The target is a MazF family transcriptional regulator from Ignavibacteriota.

Target sequence: MGAFTSGIVVLIPFPFSDLSQSKVRPALILAETKQNEYVLCQITSKAYSDSQAIEITNEDFQNGGLKKVSYVRTSKLFTGSGELFLSQAGELSNIKFNLIIDQIIQMFSSEKRKS

Starting binder sequence: DELIEAQKKLMRLAGDKDLRGSKKFLRASKRFLRLAREDEERNGPLPYDDEGYTEKDSNIEIAFANAELRAMRKAQ

Predicted structure:
Amino acid sequence: MGAFTSGIVVLIPFPFSDLSQSKVRPALILAETKQNEYVLCQITSKAYSDSQAIEITNEDFQNGGLKKVSYVRTSKLFTGSGELFLSQAGELSNIKFNLIIDQIIQMFSSEKRKS
Amino acid sequence: DELIEAQKKLMRLAGDKDLRGSKKFLRASKRFLRLAREDEERNGPLPYDDEGYTEKDSNIEIAFANAELRAMRKAQ
């Protein structure tokens, strides 16, 4: 199974709440935390008025891509097993991935306690 | 359809606090994922379409991933 690394966009099967269809959802791998366990960001085709969402286009992929302009929801972090991943949709360029990581780091750094 | 029925069972289990993260939930999750992979091999990629996807669905996606991971850890 073993080639999923940070910066890869994976497709995860997701049962929508209406339960009438099976669809896939993309997610960005941010880090592997232990063997076959990952921290991910949600990716959507709409920003949902999320001021922290980062737009990605196919120009931002060094391999593969998504069929739509999409948004990395940097406030929507979650953990998951690699067993969820159906396939790799692509890999972000190092420049774009680093911008996303920098924004996440800044989000946490702004909360650091000073007392 | 076998994939859709597997999805429905999984979502019923995910919605039950007492069964979420259980071995029954894990078996249902594994069956759903296997069927999804087989479907993708036969029919090509499942569609990426988030029309109608809401913040509620975003929360469900996170809860589902967490429950599946927790169930796998218990099954070790």

All structures and effects on binding described here are computed, and none has been measured experimentally.

Round 1. What happens on changing the binder's glutamate 61 to leucine, in helix 3?

Result: The substitution is predicted to be neutral. Glu61 forms a salt bridge with the target's Arg25, hydrogen-bonds to its Gln42 and rests against its Phe14. Leucine gives up the polar bonds but touches target Phe14 and Gln42, so nonpolar contact may offset the loss. The starting design remains the running best.

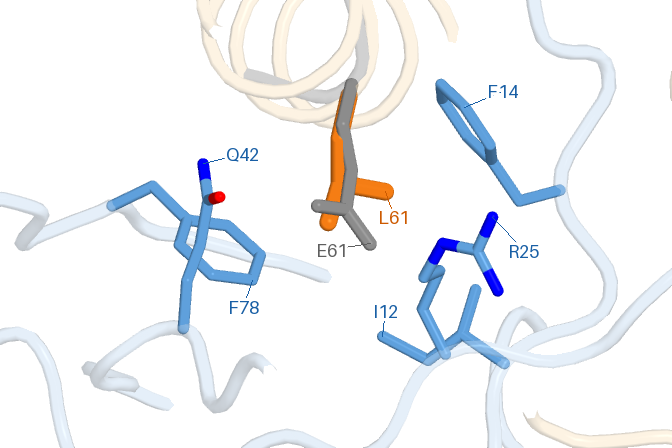
Glutamate 61 to leucine, with the old side chain gray, the new one orange and target residues, including Phe14, Arg25 and Gln42, blue. Only one of the repeated predictions is pictured each time, with dashes for its possible hydrogen bonds; some don't hold up in repeat predictions, and the text doesn't count them.

Round 2. How does the binder respond to changing the next residue, isoleucine 62, to valine?

Result: The predicted effect is neutral, and isoleucine stays. The shorter valine no longer reaches target Gln42 but still meets target Phe78, suggesting that the Gln42 contact contributes little.

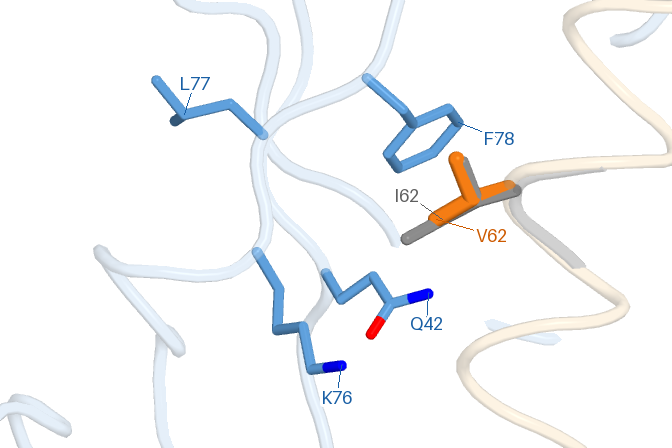
Isoleucine 62 to valine, beside target Gln42 and Phe78.

Round 3. What about binder asparagine 66 to threonine, a turn further along helix 3?

Result: This is also predicted to be neutral and is not kept. Both side chains only graze target Thr79, so there seems little to gain or lose.

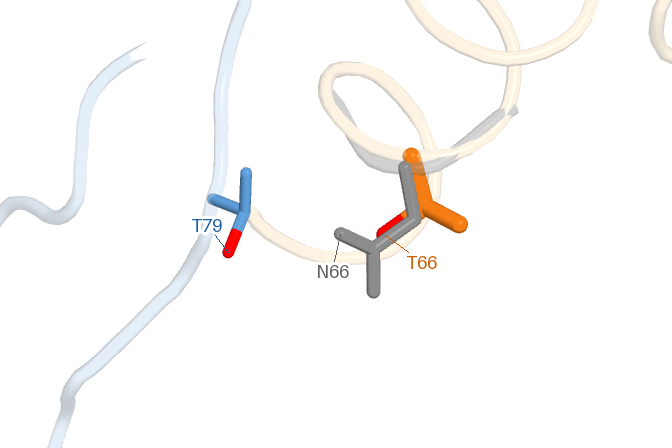
Asparagine 66 to threonine, near target Thr79.

Round 4. What follows from changing binder isoleucine 62 to threonine?

Result: Again the prediction is neutral, leaving the running best unchanged. Like valine, threonine retains the contact with target Phe78 and loses that with target Gln42. All three residues branch close to the backbone, and that shape may suffice even with a polar hydroxyl.

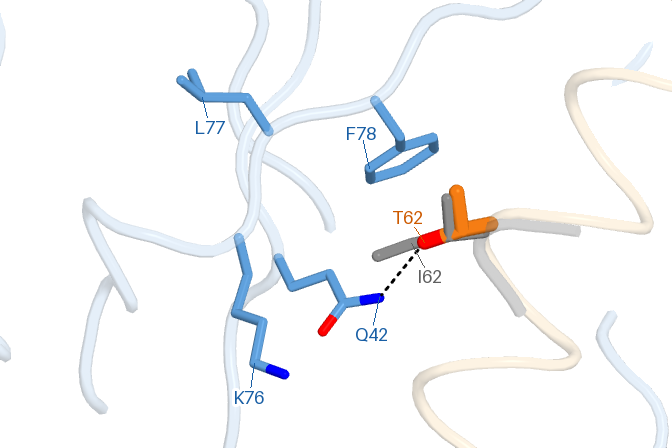
Isoleucine 62 to threonine, with target Gln42, Lys76 and Phe78.

Round 5. How does binder glutamate 68 to methionine, in helix 3, fare?

Result: It is predicted to be beneficial, and Met68 enters the running best. Both residues lie against target Leu84. A flexible, nonpolar side chain probably suits that leucine better than a carboxylate, which is costly to shield from water.

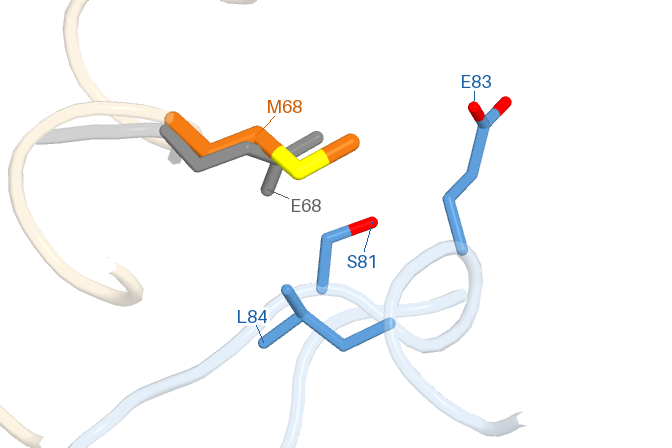
Glutamate 68 to methionine, alongside target Ser81, Glu83 and Leu84.

Round 6. What does changing the neighboring binder leucine 69 to histidine do?

Result: The substitution is predicted to be deleterious, so leucine stays. Leu69 fits against target Glu37, Thr79, Gly80 and Ser81. Histidine touches only Glu37 of these, and its new hydrogen bond there apparently cannot replace the broader fit.

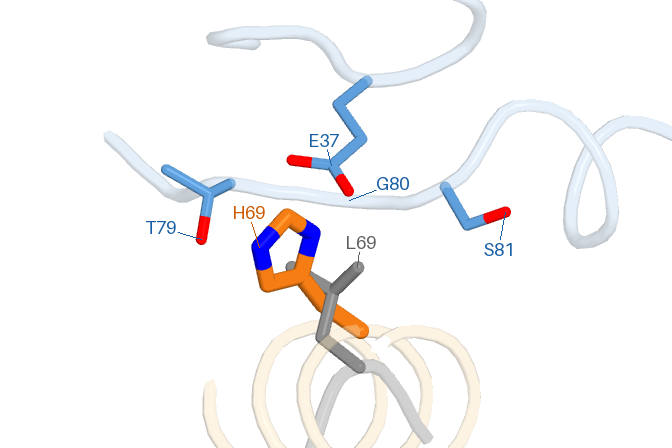
Leucine 69 to histidine, with target Glu37, Thr79, Gly80 and Ser81.

Round 7. What comes of binder glutamate 55 to tryptophan, early in helix 3?

Result: This is predicted to be strongly deleterious and is dropped. Glu55 makes salt bridges with target Arg73 and Lys76, which tryptophan cannot form. The variant cannot be placed reliably on the target, so lost charge pairing and added bulk are only plausible explanations.

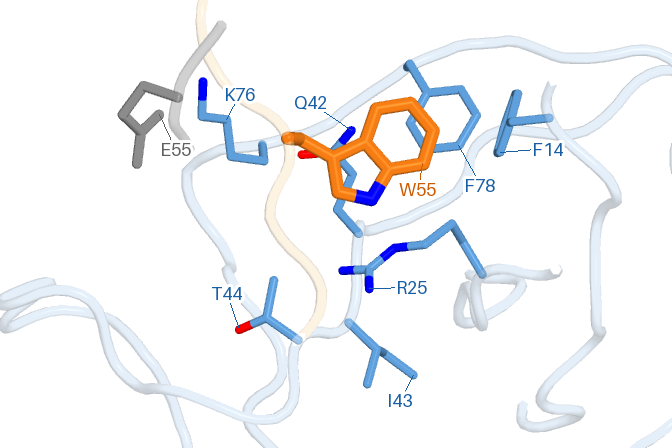
Glutamate 55 to tryptophan, laid onto the earlier design's pose, with target Arg25, Gln42 and Lys76 among the residues drawn.

Round 8. And binder glutamate 55 to isoleucine?

Result: A deleterious effect is predicted, and glutamate remains. Isoleucine loses the salt bridges and finds no stable partner on the target. Nearby, binder Tyr53 also loses contact with target Tyr48. This basic patch appears to prefer an acidic partner.

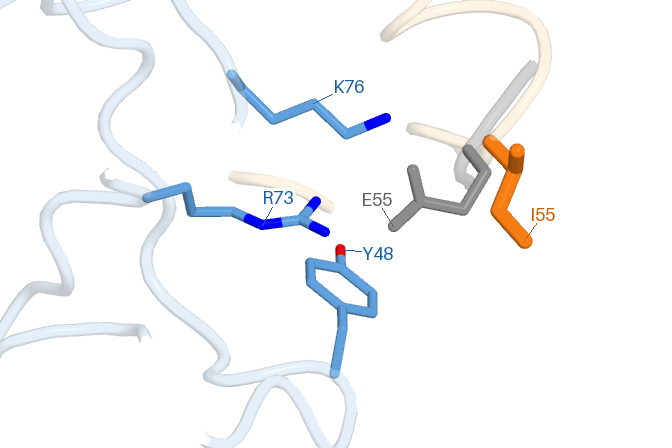
Glutamate 55 to isoleucine, near target Tyr48, Arg73 and Lys76.

Round 9. What is the effect of aspartate 49 to glutamate, in the binder's loop before helix 3?

Result: It is predicted to be neutral and is not carried forward. Either acid pairs with target Lys23, and the longer glutamate also reaches target Phe14 and Arg25. Losses elsewhere, including the hydrogen bond from binder Tyr48 to the backbone of target Ser45, may cancel the gains.

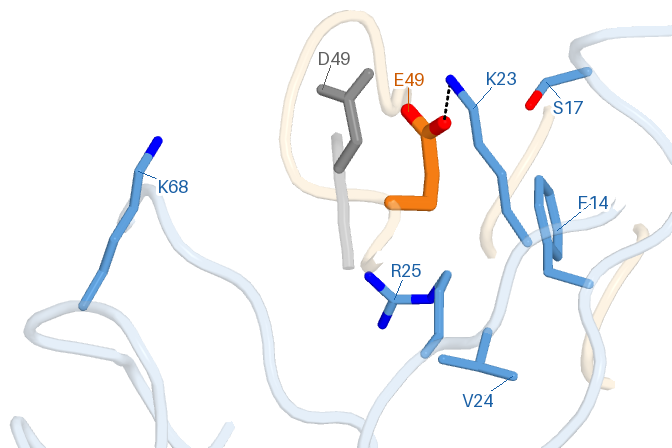
Aspartate 49 to glutamate, with target Phe14, Lys23, Val24 and Arg25.

Round 10. What happens with binder serine 58 to leucine, in helix 3?

Result: The substitution is predicted to be beneficial, and Leu58 joins Met68 in the running best. Serine's side-chain hydrogen bond to target Gln42 disappears, while the backbone one survives. Leucine settles against target Arg25 and Tyr48. Covering the arginine's hydrocarbon stem and the aromatic ring may be worth more than the lost bond.

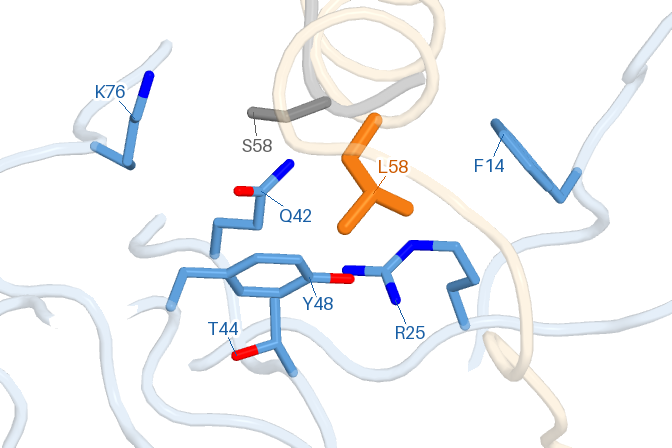
Serine 58 to leucine, among target Arg25, Gln42 and Tyr48.

Round 11. How does the binder respond to glutamate 61 to tryptophan?

Result: The predicted effect is strongly deleterious, so Glu61 is retained. Tryptophan touches target Ile12, Phe14, Arg25, Gln42 and Phe78 and hydrogen-bonds to the backbone of target Pro13. However, it forfeits the Arg25 salt bridge and the Gln42 hydrogen bond. A bulky ring may crowd this site while leaving those polar groups unsatisfied.

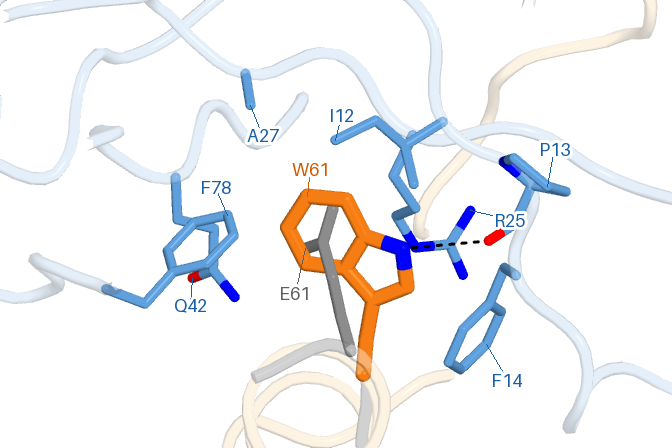
Glutamate 61 to tryptophan, with target Ile12, Pro13, Phe14, Arg25, Gln42 and Phe78.

Round 12. What about binder arginine 37 to leucine, in helix 2?

Result: This is predicted to be deleterious, and arginine stays. Both residues contact target Leu86, but only arginine hydrogen-bonds to the backbone of target Phe85 and Leu86. Leucine's side chain has no hydrogen-bond donor, which likely explains the difference.

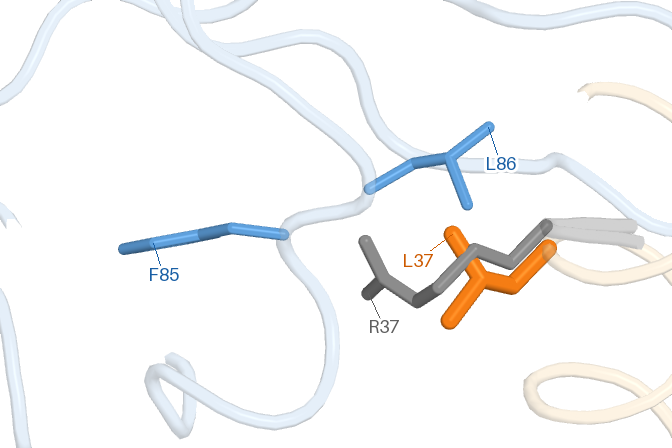
Arginine 37 to leucine, beside target Phe85 and Leu86.

Round 13. What follows from binder leucine 10 to lysine, in helix 1?

Result: A strongly deleterious effect is predicted, and the substitution is discarded. Leu10 leans on target Pro15, whereas lysine hardly reaches it. Binder Phe32 and Ala36 also lose contact with target Pro15 and Pro13, respectively. A charge here may disturb how helices 1 and 2 sit over this nonpolar stretch.

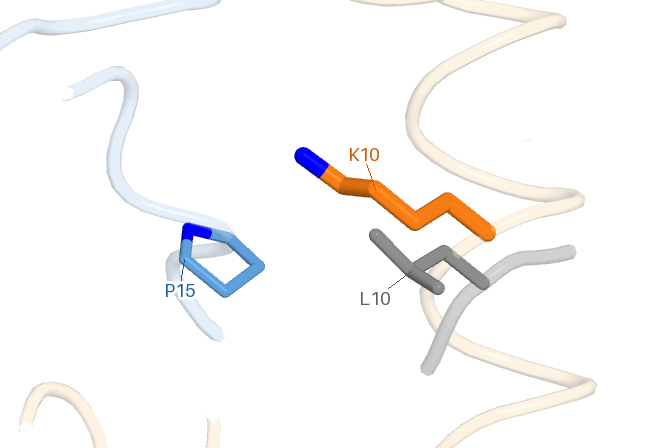
Leucine 10 to lysine, near target Pro15.

Round 14. How does binder glutamate 61 to leucine fare with Leu58 and Met68 in place?

Result: This time it is predicted to be deleterious, so glutamate stays. Leucine meets target Ile12, Phe14, Arg25 and Phe78 but again sacrifices the polar bonds to target Arg25 and Gln42. The contacts do not settle why round 1 differs. Perhaps, with the hydroxyl of binder Ser58 gone, this polar site depends more on Glu61.

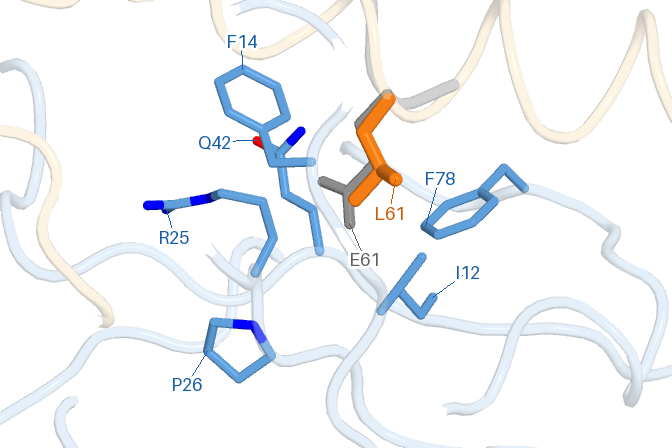
Glutamate 61 to leucine, among target Ile12, Phe14, Arg25, Gln42 and Phe78.

Round 15. What does binder glutamate 55 to leucine do?

Result: It is predicted to be deleterious and is not adopted. Leucine preserves the contact that Glu55 now makes with target Tyr48 but loses the salt bridge to target Arg73. As with tryptophan and isoleucine, the missing negative charge is a likely cause.

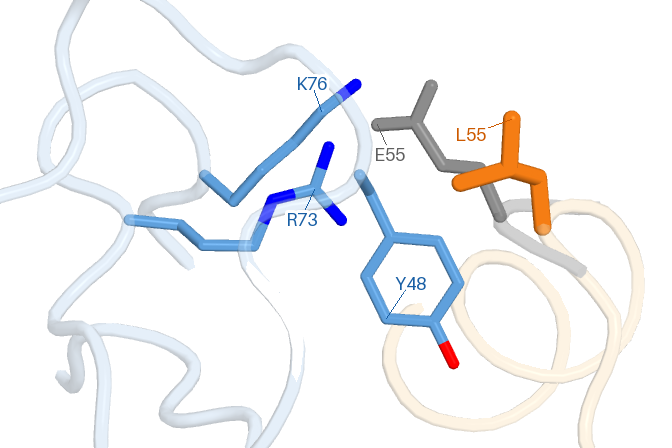
Glutamate 55 to leucine, with target Tyr48, Arg73 and Lys76.

Round 16. What comes of binder glutamate 40 to phenylalanine, in helix 2?

Result: The substitution is predicted to be beneficial, and Phe40 enters the running best. Glutamate touches only target Leu86, while the ring also spreads over target Leu11 and Ser87. An aromatic face probably matches these leucines better than a charged group does.

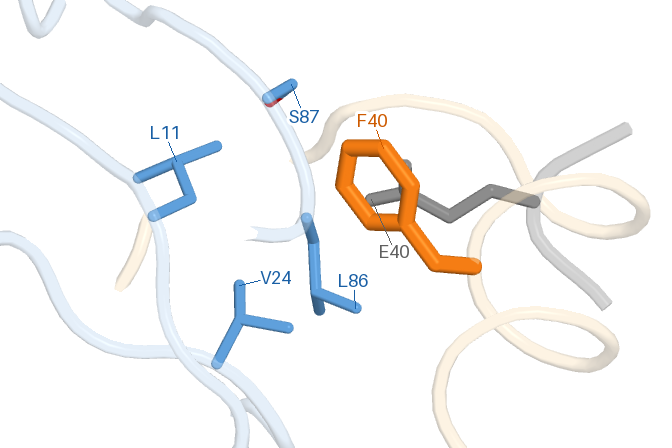
Glutamate 40 to phenylalanine, alongside target Leu11, Leu86 and Ser87.

The best design overall combines glutamate 68 to methionine, serine 58 to leucine and glutamate 40 to phenylalanine. It is predicted to be a large improvement on the start, and its interface is modeled with confidence.

Final binder sequence: DELIEAQKKLMRLAGDKDLRGSKKFLRASKRFLRLAREDFERNGPLPYDDEGYTEKDLNIEIAFANAMLRAMRKAQ

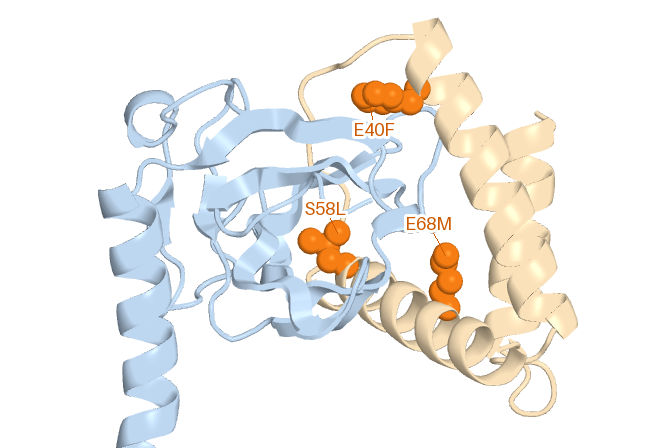
The whole final complex, with the target pale blue, the binder pale orange and binder Phe40, Leu58 and Met68 as orange spheres.

Against this target, the predictions favor nonpolar side chains at selected binder positions: an aromatic ring at 40 for target Leu11 and Leu86, leucine at 58 for target Arg25 and Tyr48, and methionine at 68 for target Leu84. They also favor keeping leucine at 10, near target Pro15, and at 69, against target Thr79 through Ser81.

Other binder positions appear to need charged side chains: glutamate at 55 for target Arg73, glutamate at 61 for target Arg25 and Gln42, and arginine at 37 for the backbone of target Phe85 and Leu86. Binder positions 62 and 66 tolerate the modest substitutions tried.

The predictions argue against replacing those charged residues with hydrophobic ones, especially tryptophan at 55 or 61, and against lysine at 10 or histidine at 69. Added nonpolar contact is favored where it leaves the salt bridges and the hydrogen bonds to the target's backbone intact.